# Mutating a nanobody against a DUF5655 domain-containing protein

Target, a DUF5655 domain-containing protein from Eubacteriales: MDVLRFFDRRPRELELYQAFAAKVLAARPDTHIRVLKSQITLENRHGFAFVSLPRRKVGEPSVVVSIGLPYRISSPRIWMAVEPYPNRWTHHLLLSDETQLDAELMGWITEAAAFAAAK

Starting nanobody, numbered sequentially along the chain: QVQLQESGGGLVQPGGSLRLSCAASGSSISTYIMGWYRQPPGKQREWVATIRPDGSTNYADSVKGRFAISRDNAKNTVYLQMNDLKPEDTAVYYCNAVWGADDSWGQGTQVTVSS

In silico complex, binder last:
Amino acid sequence: MDVLRFFDRRPRELELYQAFAAKVLAARPDTHIRVLKSQITLENRHGFAFVSLPRRKVGEPSVVVSIGLPYRISSPRIWMAVEPYPNRWTHHLLLSDETQLDAELMGWITEAAAFAAAK
Amino acid sequence: QVQLQESGGGLVQPGGSLRLSCAASGSSISTYIMGWYRQPPGKQREWVATIRPDGSTNYADSVKGRFAISRDNAKNTVYLQMNDLKPEDTAVYYCNAVWGADDSWGQGTQVTVSS
Repeated sequence: MDVLRFFDRRPRELELYQAFAAKVLAARPDTHIRVLKSQITLENRHGFAFVSLPRRKVGEPSVVVSIGLPYRISSPRIWMAVEPYPNRWTHHLLLSDETQLDAELMGWITEAAAFAAAK
Repeated sequence: QVQLQESGGGLVQPGGSLRLSCAASGSSISTYIMGWYRQPPGKQREWVATIRPDGSTNYADSVKGRFAISRDNAKNTVYLQMNDLKPEDTAVYYCNAVWGADDSWGQGTQVTVSS
């Protein structure tokens, strides 16, 4: 499975993913990317960030970025969150524009990478 | 994406037992963190138990020693064995499945503990 097939007929979502992945790789060049049927994983020793397509109608072309942290992010940018067991939060964010790839998001990515590596 | 359907709820007397099932379809659950949550009447949803892909488990203090979560990957099903049930265990019980971007919930099954 490759990235082009994952985003078949979804050119805007592909652009958003590529911008996100480029920014993560620039900061973390040892990141391994794996394209699966329903999500793309960004990994160090473990998956630290995941990209998928929204399951619900969201009004504009978007991708979902998902990250695991030991705490709940308090931000309106968090579209959905779940704590599958104590001190383990999965966060889902919508990415609809490249300006959203800002220092705040990249800071969360840095924390998620550290959390995944410590496992 | 995985789809989840709970079953096995019902009315039971204090001290009794029930076994809940969560049948999954659309994907294998073998890589998923599977969990049970509950929503008591008039209260917010609360975490009950989790089982990870490696089989390790966690429990809320209120159910530890009374409830047991298990998984059968061949049947694509997760179970919650509930023993020594108490009136405060009355709730709608929800199954949850998490793997990377997938964060899926069932529709719930009612458990009522009353004499």

All structures and binding effects described here were computed, and none was measured.

1. All told, the variant changing the nanobody's CDR3 residue Asp103 to Pro was predicted to bind more weakly than the starting sequence. Proline removed a negative charge and restricted the backbone, but neither molecule docked reliably, so no contact could explain the decline. The starting design remained the parent sequence.

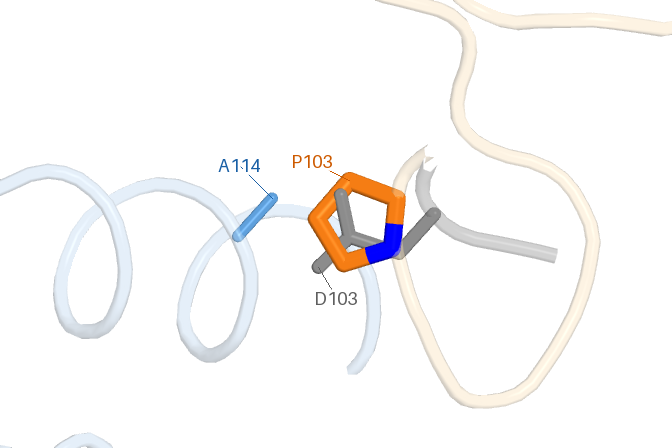
Asp103 to Pro near target Ala114, with the old binder laid onto the new pose, the old side chain gray, the new one orange and target residues blue. In every panel, a dashed line is a polar contact in that particular model; the discussion ignores those that don't recur across predictions.

2. Predicted affinity after mutating Asp103 to Glu stood below that of the parent sequence. Glutamate kept the charge and extended it by one methylene group. The binding mode remained uncertain, leaving the loss unexplained.

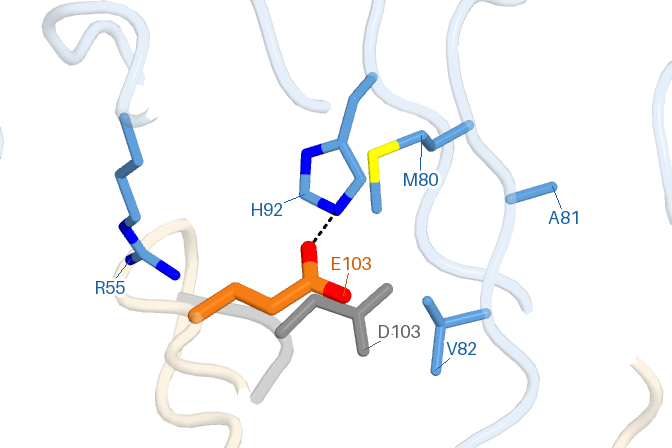
Asp103 to Glu, with target Arg55, Met80, Ala81, Val82 and His92.

3. Arg52 to Phe, in CDR2: predicted binding deteriorated versus the parent sequence. Exchanging a flexible, positive side chain for an aromatic ring produced no dependable placement on the target, and Arg52 was retained.

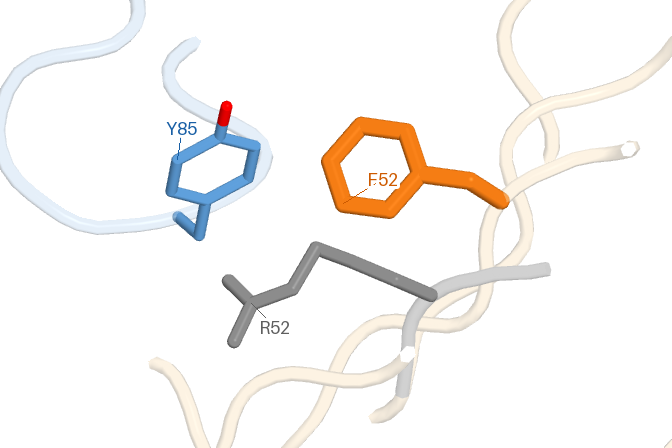
Arg52 to Phe, with target Tyr85.

4. The Thr50 to Ser variant, also in CDR2, was predicted to bind much more strongly. A well-defined complex emerged, in which Ser50 hydrogen-bonded to the backbone of target Pro84. Both serine and threonine carry a hydroxyl, so losing the methyl group may have given it room to reach the target's carbonyl. This variant became the parent sequence.

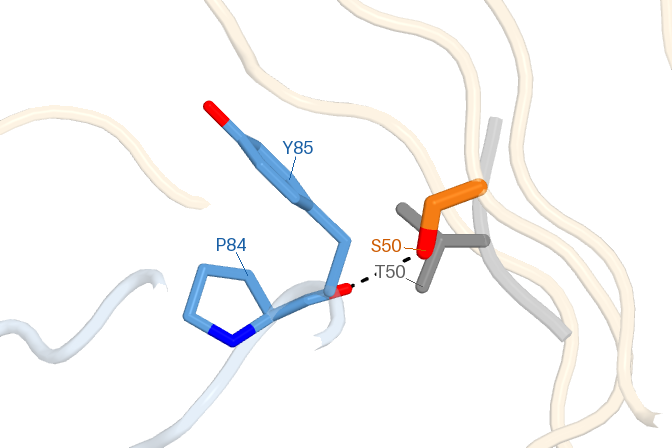
Thr50 to Ser, with target Pro84 and Tyr85.

5. Predicted affinity after mutating Gly100 to Leu and Asp103 to Tyr, both in CDR3, stood far below that of the parent sequence. Gly100 had lightly touched target Gln39, Phe50, Ser66, Thr90 and His92, while Asp103 grazed target Val82. The variant had no reliable docking. With so many neighbors around the glycine, crowding was plausible, although either mutation could have been responsible.

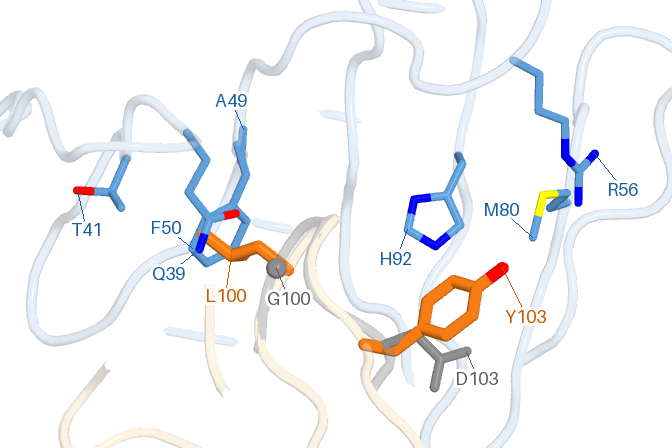
Gly100 to Leu and Asp103 to Tyr, laid onto the earlier design's pose, with target residues including Gln39, Phe50, Met80 and His92.

6. Asn58 to Val in CDR2, with Ala101 to Asn in CDR3: predicted binding deteriorated sharply. Asn58 had rested against target Tyr85 and Pro86, and the backbone of Ala101 had hydrogen-bonded to target Gln39. With both contact sites altered, the arrangement became uncertain. A backbone bond needs no particular side chain, but a larger one might have displaced the loop.

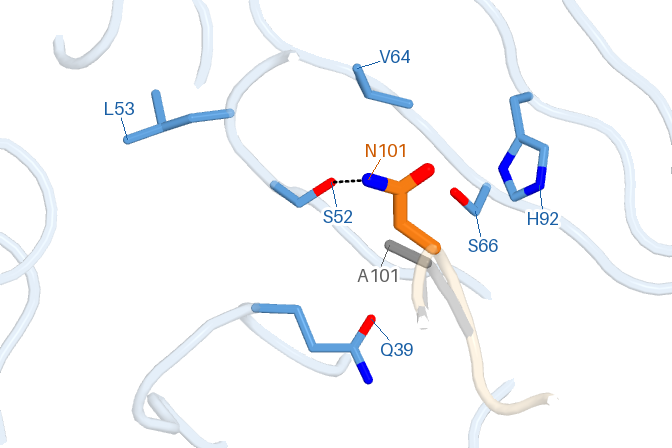
Ala101 to Asn, with target residues including Gln39, Ser52, Ser66 and His92.

7. All told, the Arg52 to Leu variant was predicted to bind more weakly than the parent sequence. Leucine lay against target Tyr85, as arginine had, but the nanobody's Asn58 lost its packing with target Pro86. The cost may therefore have come from a small shift elsewhere in CDR2.

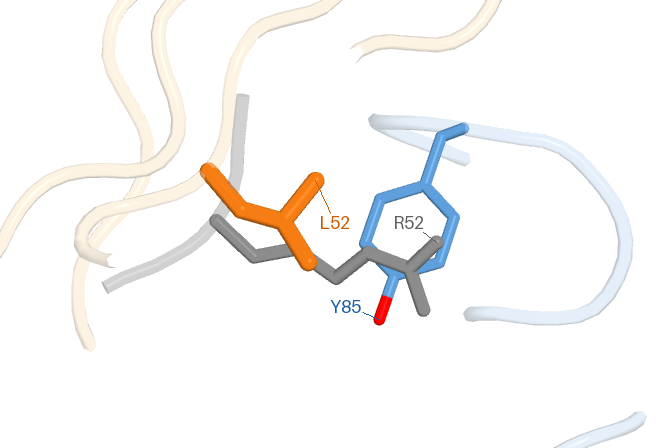
Arg52 to Leu, with target Tyr85.

8. Modelled affinity after mutating Arg52 to His and Asn58 to Arg stood far below that of the parent sequence. His52 still met target Tyr85, and Arg58 still met Tyr85 and Pro86. The nanobody even gained packing from Ser50 and a hydrogen bond from Ser56, both with Tyr85. These contacts did not explain the loss, and showed that a busier interface need not be favored.

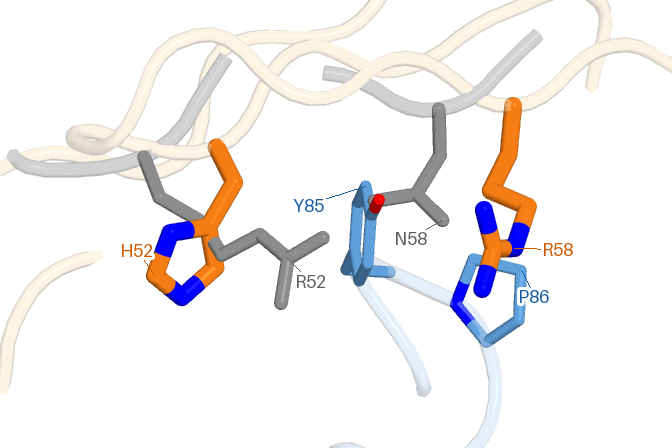
Arg52 to His and Asn58 to Arg, with target Tyr85 and Pro86.

9. Gly100 to Pro: predicted binding deteriorated greatly versus the parent sequence. The glycine's light contacts around target Gln39 and Phe50 gave way to an unresolved binding mode. Glycine permits backbone angles that proline forbids, so this single mutation suggested that CDR3 needed either that freedom or the space glycine left.

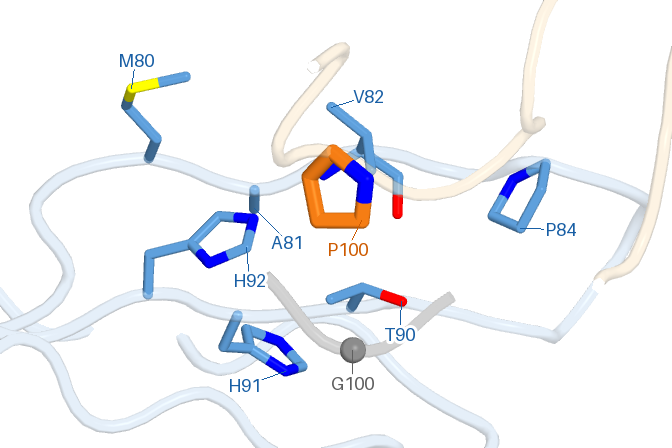
Gly100 to Pro, laid onto the earlier design's pose, with target residues including Val82, Pro84, Thr90 and His92.

10. The variant combining Gly100 to Arg and Asp103 to Asn was predicted to bind far more weakly. It could not be placed reliably on the target. Arginine put a long, charged chain where glycine had sat among several target residues, while asparagine neutralized the position beside target Val82. Their effects could not be separated.

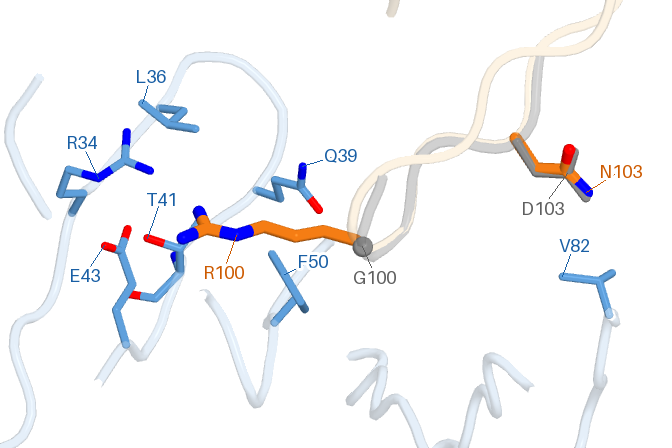
Gly100 to Arg and Asp103 to Asn, laid onto the earlier design's pose, with target residues including Arg34, Gln39, Phe50 and Val82.

11. Computed affinity after mutating Arg52 to Lys and Gly100 to Arg stood far below that of the parent sequence. Lysine preserved the positive charge at the position that had packed against target Tyr85, yet no trustworthy complex formed. The more drastic change at position 100 was the likelier cause, though it was not tested alone.

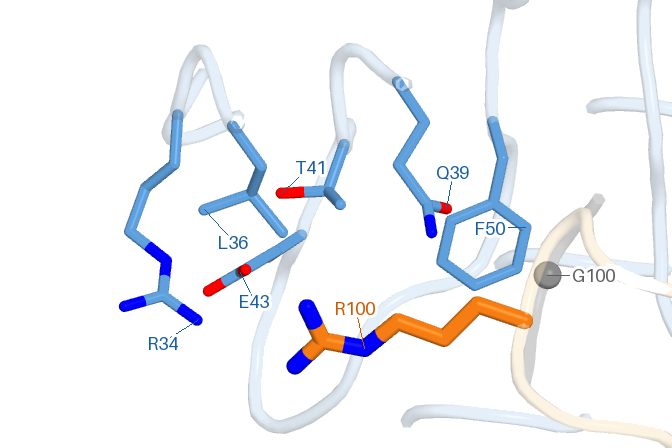
Gly100 to Arg, with target residues including Arg34, Leu36, Gln39 and Phe50.

12. Gly100 to Arg with Asp102 to Ser, both in CDR3: predicted binding again deteriorated sharply. Asp102 had only brushed target Gln39, and the variant lacked a settled position. Arg100 had now accompanied a large loss with three different partner mutations, strengthening the inference that it fitted poorly.

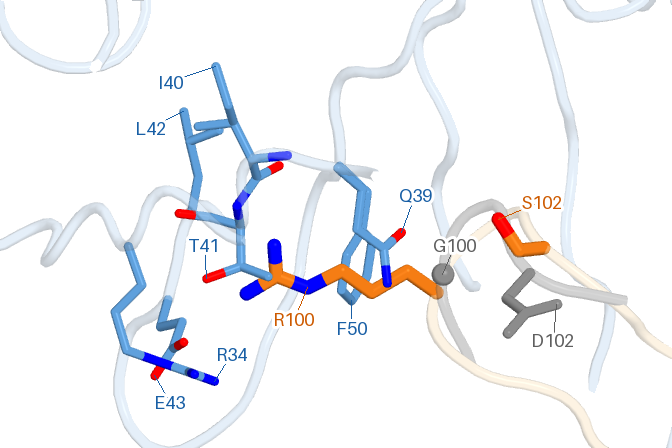
Gly100 to Arg and Asp102 to Ser, laid onto the earlier design's pose, with target residues including Arg34, Gln39, Thr41 and Phe50.

13. All told, the variant pairing Asn58 to Ile with Gly100 to His was predicted to bind more weakly. His100 packed against target Gln39 and Phe50, so a larger residue could be accommodated there. The nanobody's Trp47 gained contact with target Tyr85, and its Asp103 hydrogen-bonded to target His92. However, Ile58 kept only Tyr85 and lost Pro86, which may have offset those gains.

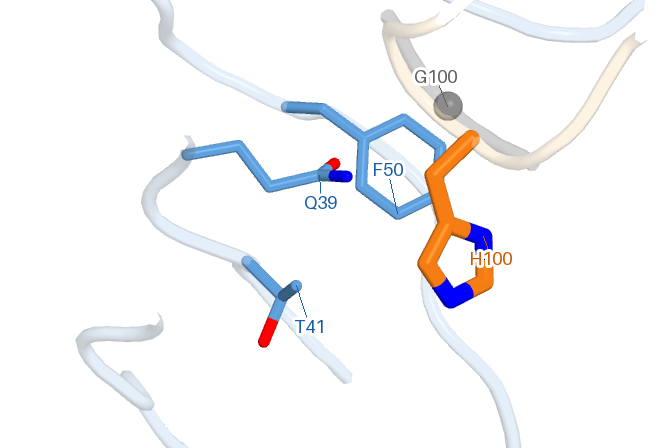
Gly100 to His, with target Gln39, Thr41 and Phe50.

14. Predicted affinity after mutating Ser56 to Arg and Asn58 to Asp, both in CDR2, stood above that of the parent sequence. Position 56 made no consistent target contact before or after, and Asp58 packed against target Tyr85 and Pro86 like the similarly shaped asparagine. The contacts thus left the gain unexplained, and neither mutation could be credited alone. Both were carried into the new parent sequence.

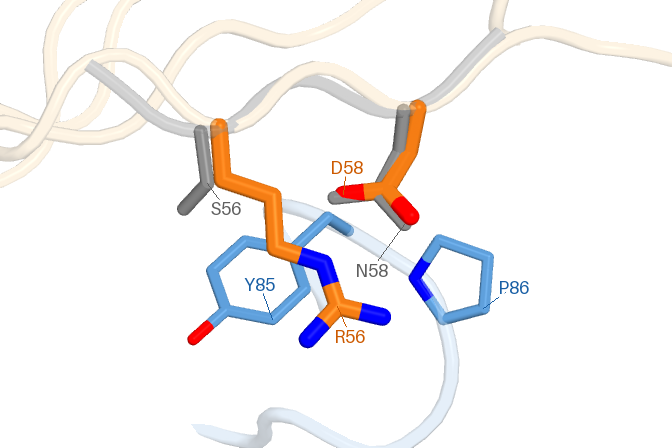
Ser56 to Arg and Asn58 to Asp, with target Tyr85 and Pro86.

15. Arg52 to Leu, now alongside Arg56 and Asp58: predicted binding improved greatly over the parent sequence. Arg52 had packed against target Tyr85, whereas Leu52 reached both Tyr85 and Arg88. The nanobody's Ser50 also gained packing with Tyr85, and the backbone of its Thr57 hydrogen-bonded to that residue, although Arg56 now lay near the like-charged Arg88. A compact, neutral side chain may have let CDR2 settle closer. Since the same mutation was unfavorable in variant 7, its benefit evidently depended on its neighbors. Leu52 joined the parent sequence.

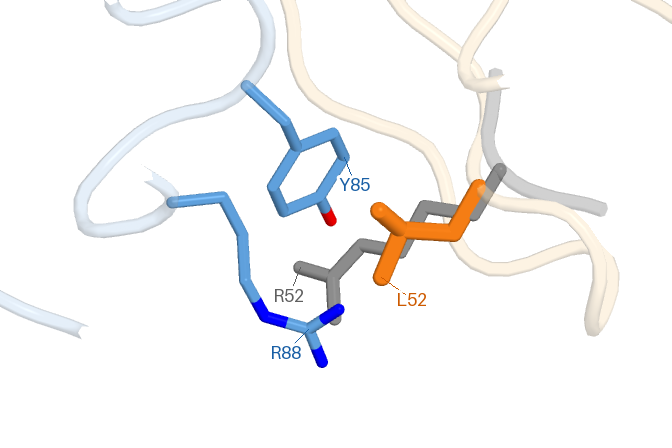
Arg52 to Leu, with target Tyr85 and Arg88.

16. The variant combining Gly100 to Pro and Ala101 to Leu was predicted to bind far more weakly. The parent's light Gly100 contacts and its Ala101 backbone bond to target Gln39 gave way to uncertain docking. Proline alone had caused a large decline in variant 9, so little could be learned about leucine.

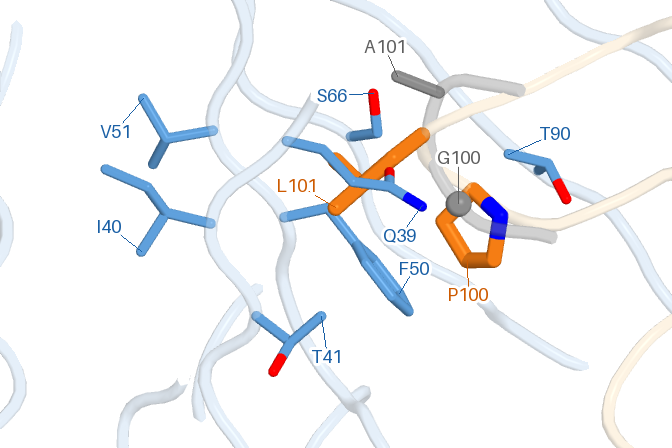
Gly100 to Pro and Ala101 to Leu, laid onto the earlier design's pose, with target residues including Gln39, Phe50, Ser66 and Thr90.

17. Predicted affinity after mutating Arg56 to Pro stood about level with that of the parent sequence. Proline removed the positive charge near target Arg88 and only grazed target Tyr85. Arginine therefore appeared dispensable here, though relief of repulsion could have masked a cost of proline. The parent sequence was kept.

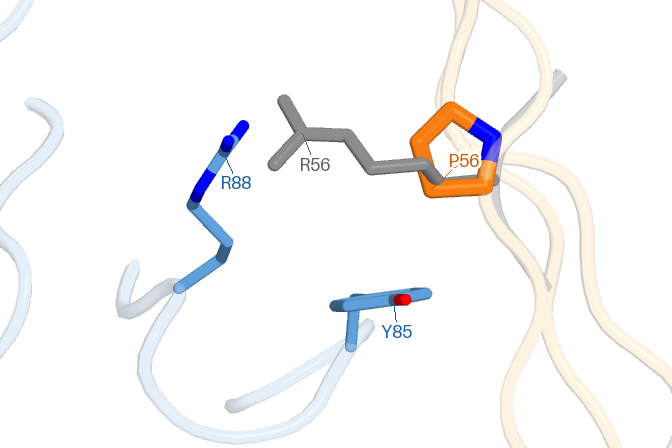
Arg56 to Pro, with target Tyr85 and Arg88.

Variant 15 was the best design overall, with a confidently modelled interface and far stronger predicted binding than the start. It carried Thr50 to Ser, Arg52 to Leu, Ser56 to Arg and Asn58 to Asp.

Final sequence: QVQLQESGGGLVQPGGSLRLSCAASGSSISTYIMGWYRQPPGKQREWVASILPDGRTDYADSVKGRFAISRDNAKNTVYLQMNDLKPEDTAVYYCNAVWGADDSWGQGTQVTVSS

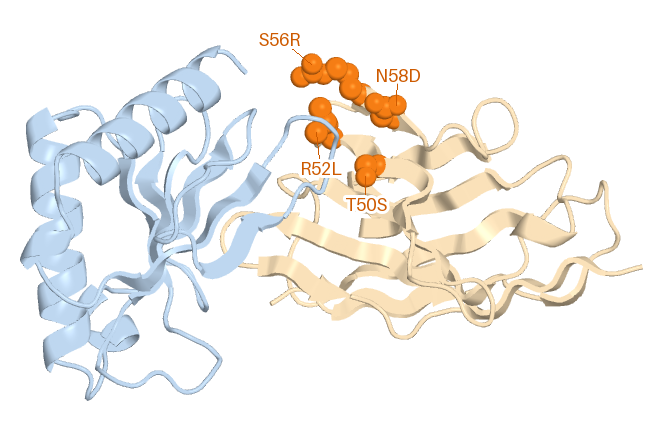
The whole final complex, with the target pale blue, the nanobody pale orange and side chains that differ from the start as orange spheres.

The predictions favored close packing around the target loop containing Pro84, Tyr85, Pro86 and Arg88. On the nanobody, this meant a small hydroxyl side chain at position 50 to bond with the Pro84 backbone, and a short polar residue at 58, Asp in the best design, against Tyr85 and Pro86. Leucine at 52 was favored once positions 56 and 58 had changed, while position 56 itself accepted Arg or Pro. The nanobody's Ile33, Trp47 and Val98 supplied further hydrophobic packing on this loop, and the Thr57 backbone bonded to Tyr85, though these positions were never varied.

A second patch relied on CDR3. The nanobody's aromatic Trp99, also never varied, packed against target Leu36, Thr41 and Phe50, and the backbones of Trp99 and Ala101 bonded to target Gln39. Outside the CDRs, the nanobody's Gln1 packed against and bonded to target Arg55.

The predictions favored leaving CDR3 intact, especially Gly100, where every variant with a replacement fared worse and Pro and Arg looked particularly unsuitable. They also argued against giving up contact with target Pro86, and against Val, Ile or Arg at nanobody position 58, although those three were tested only alongside other mutations.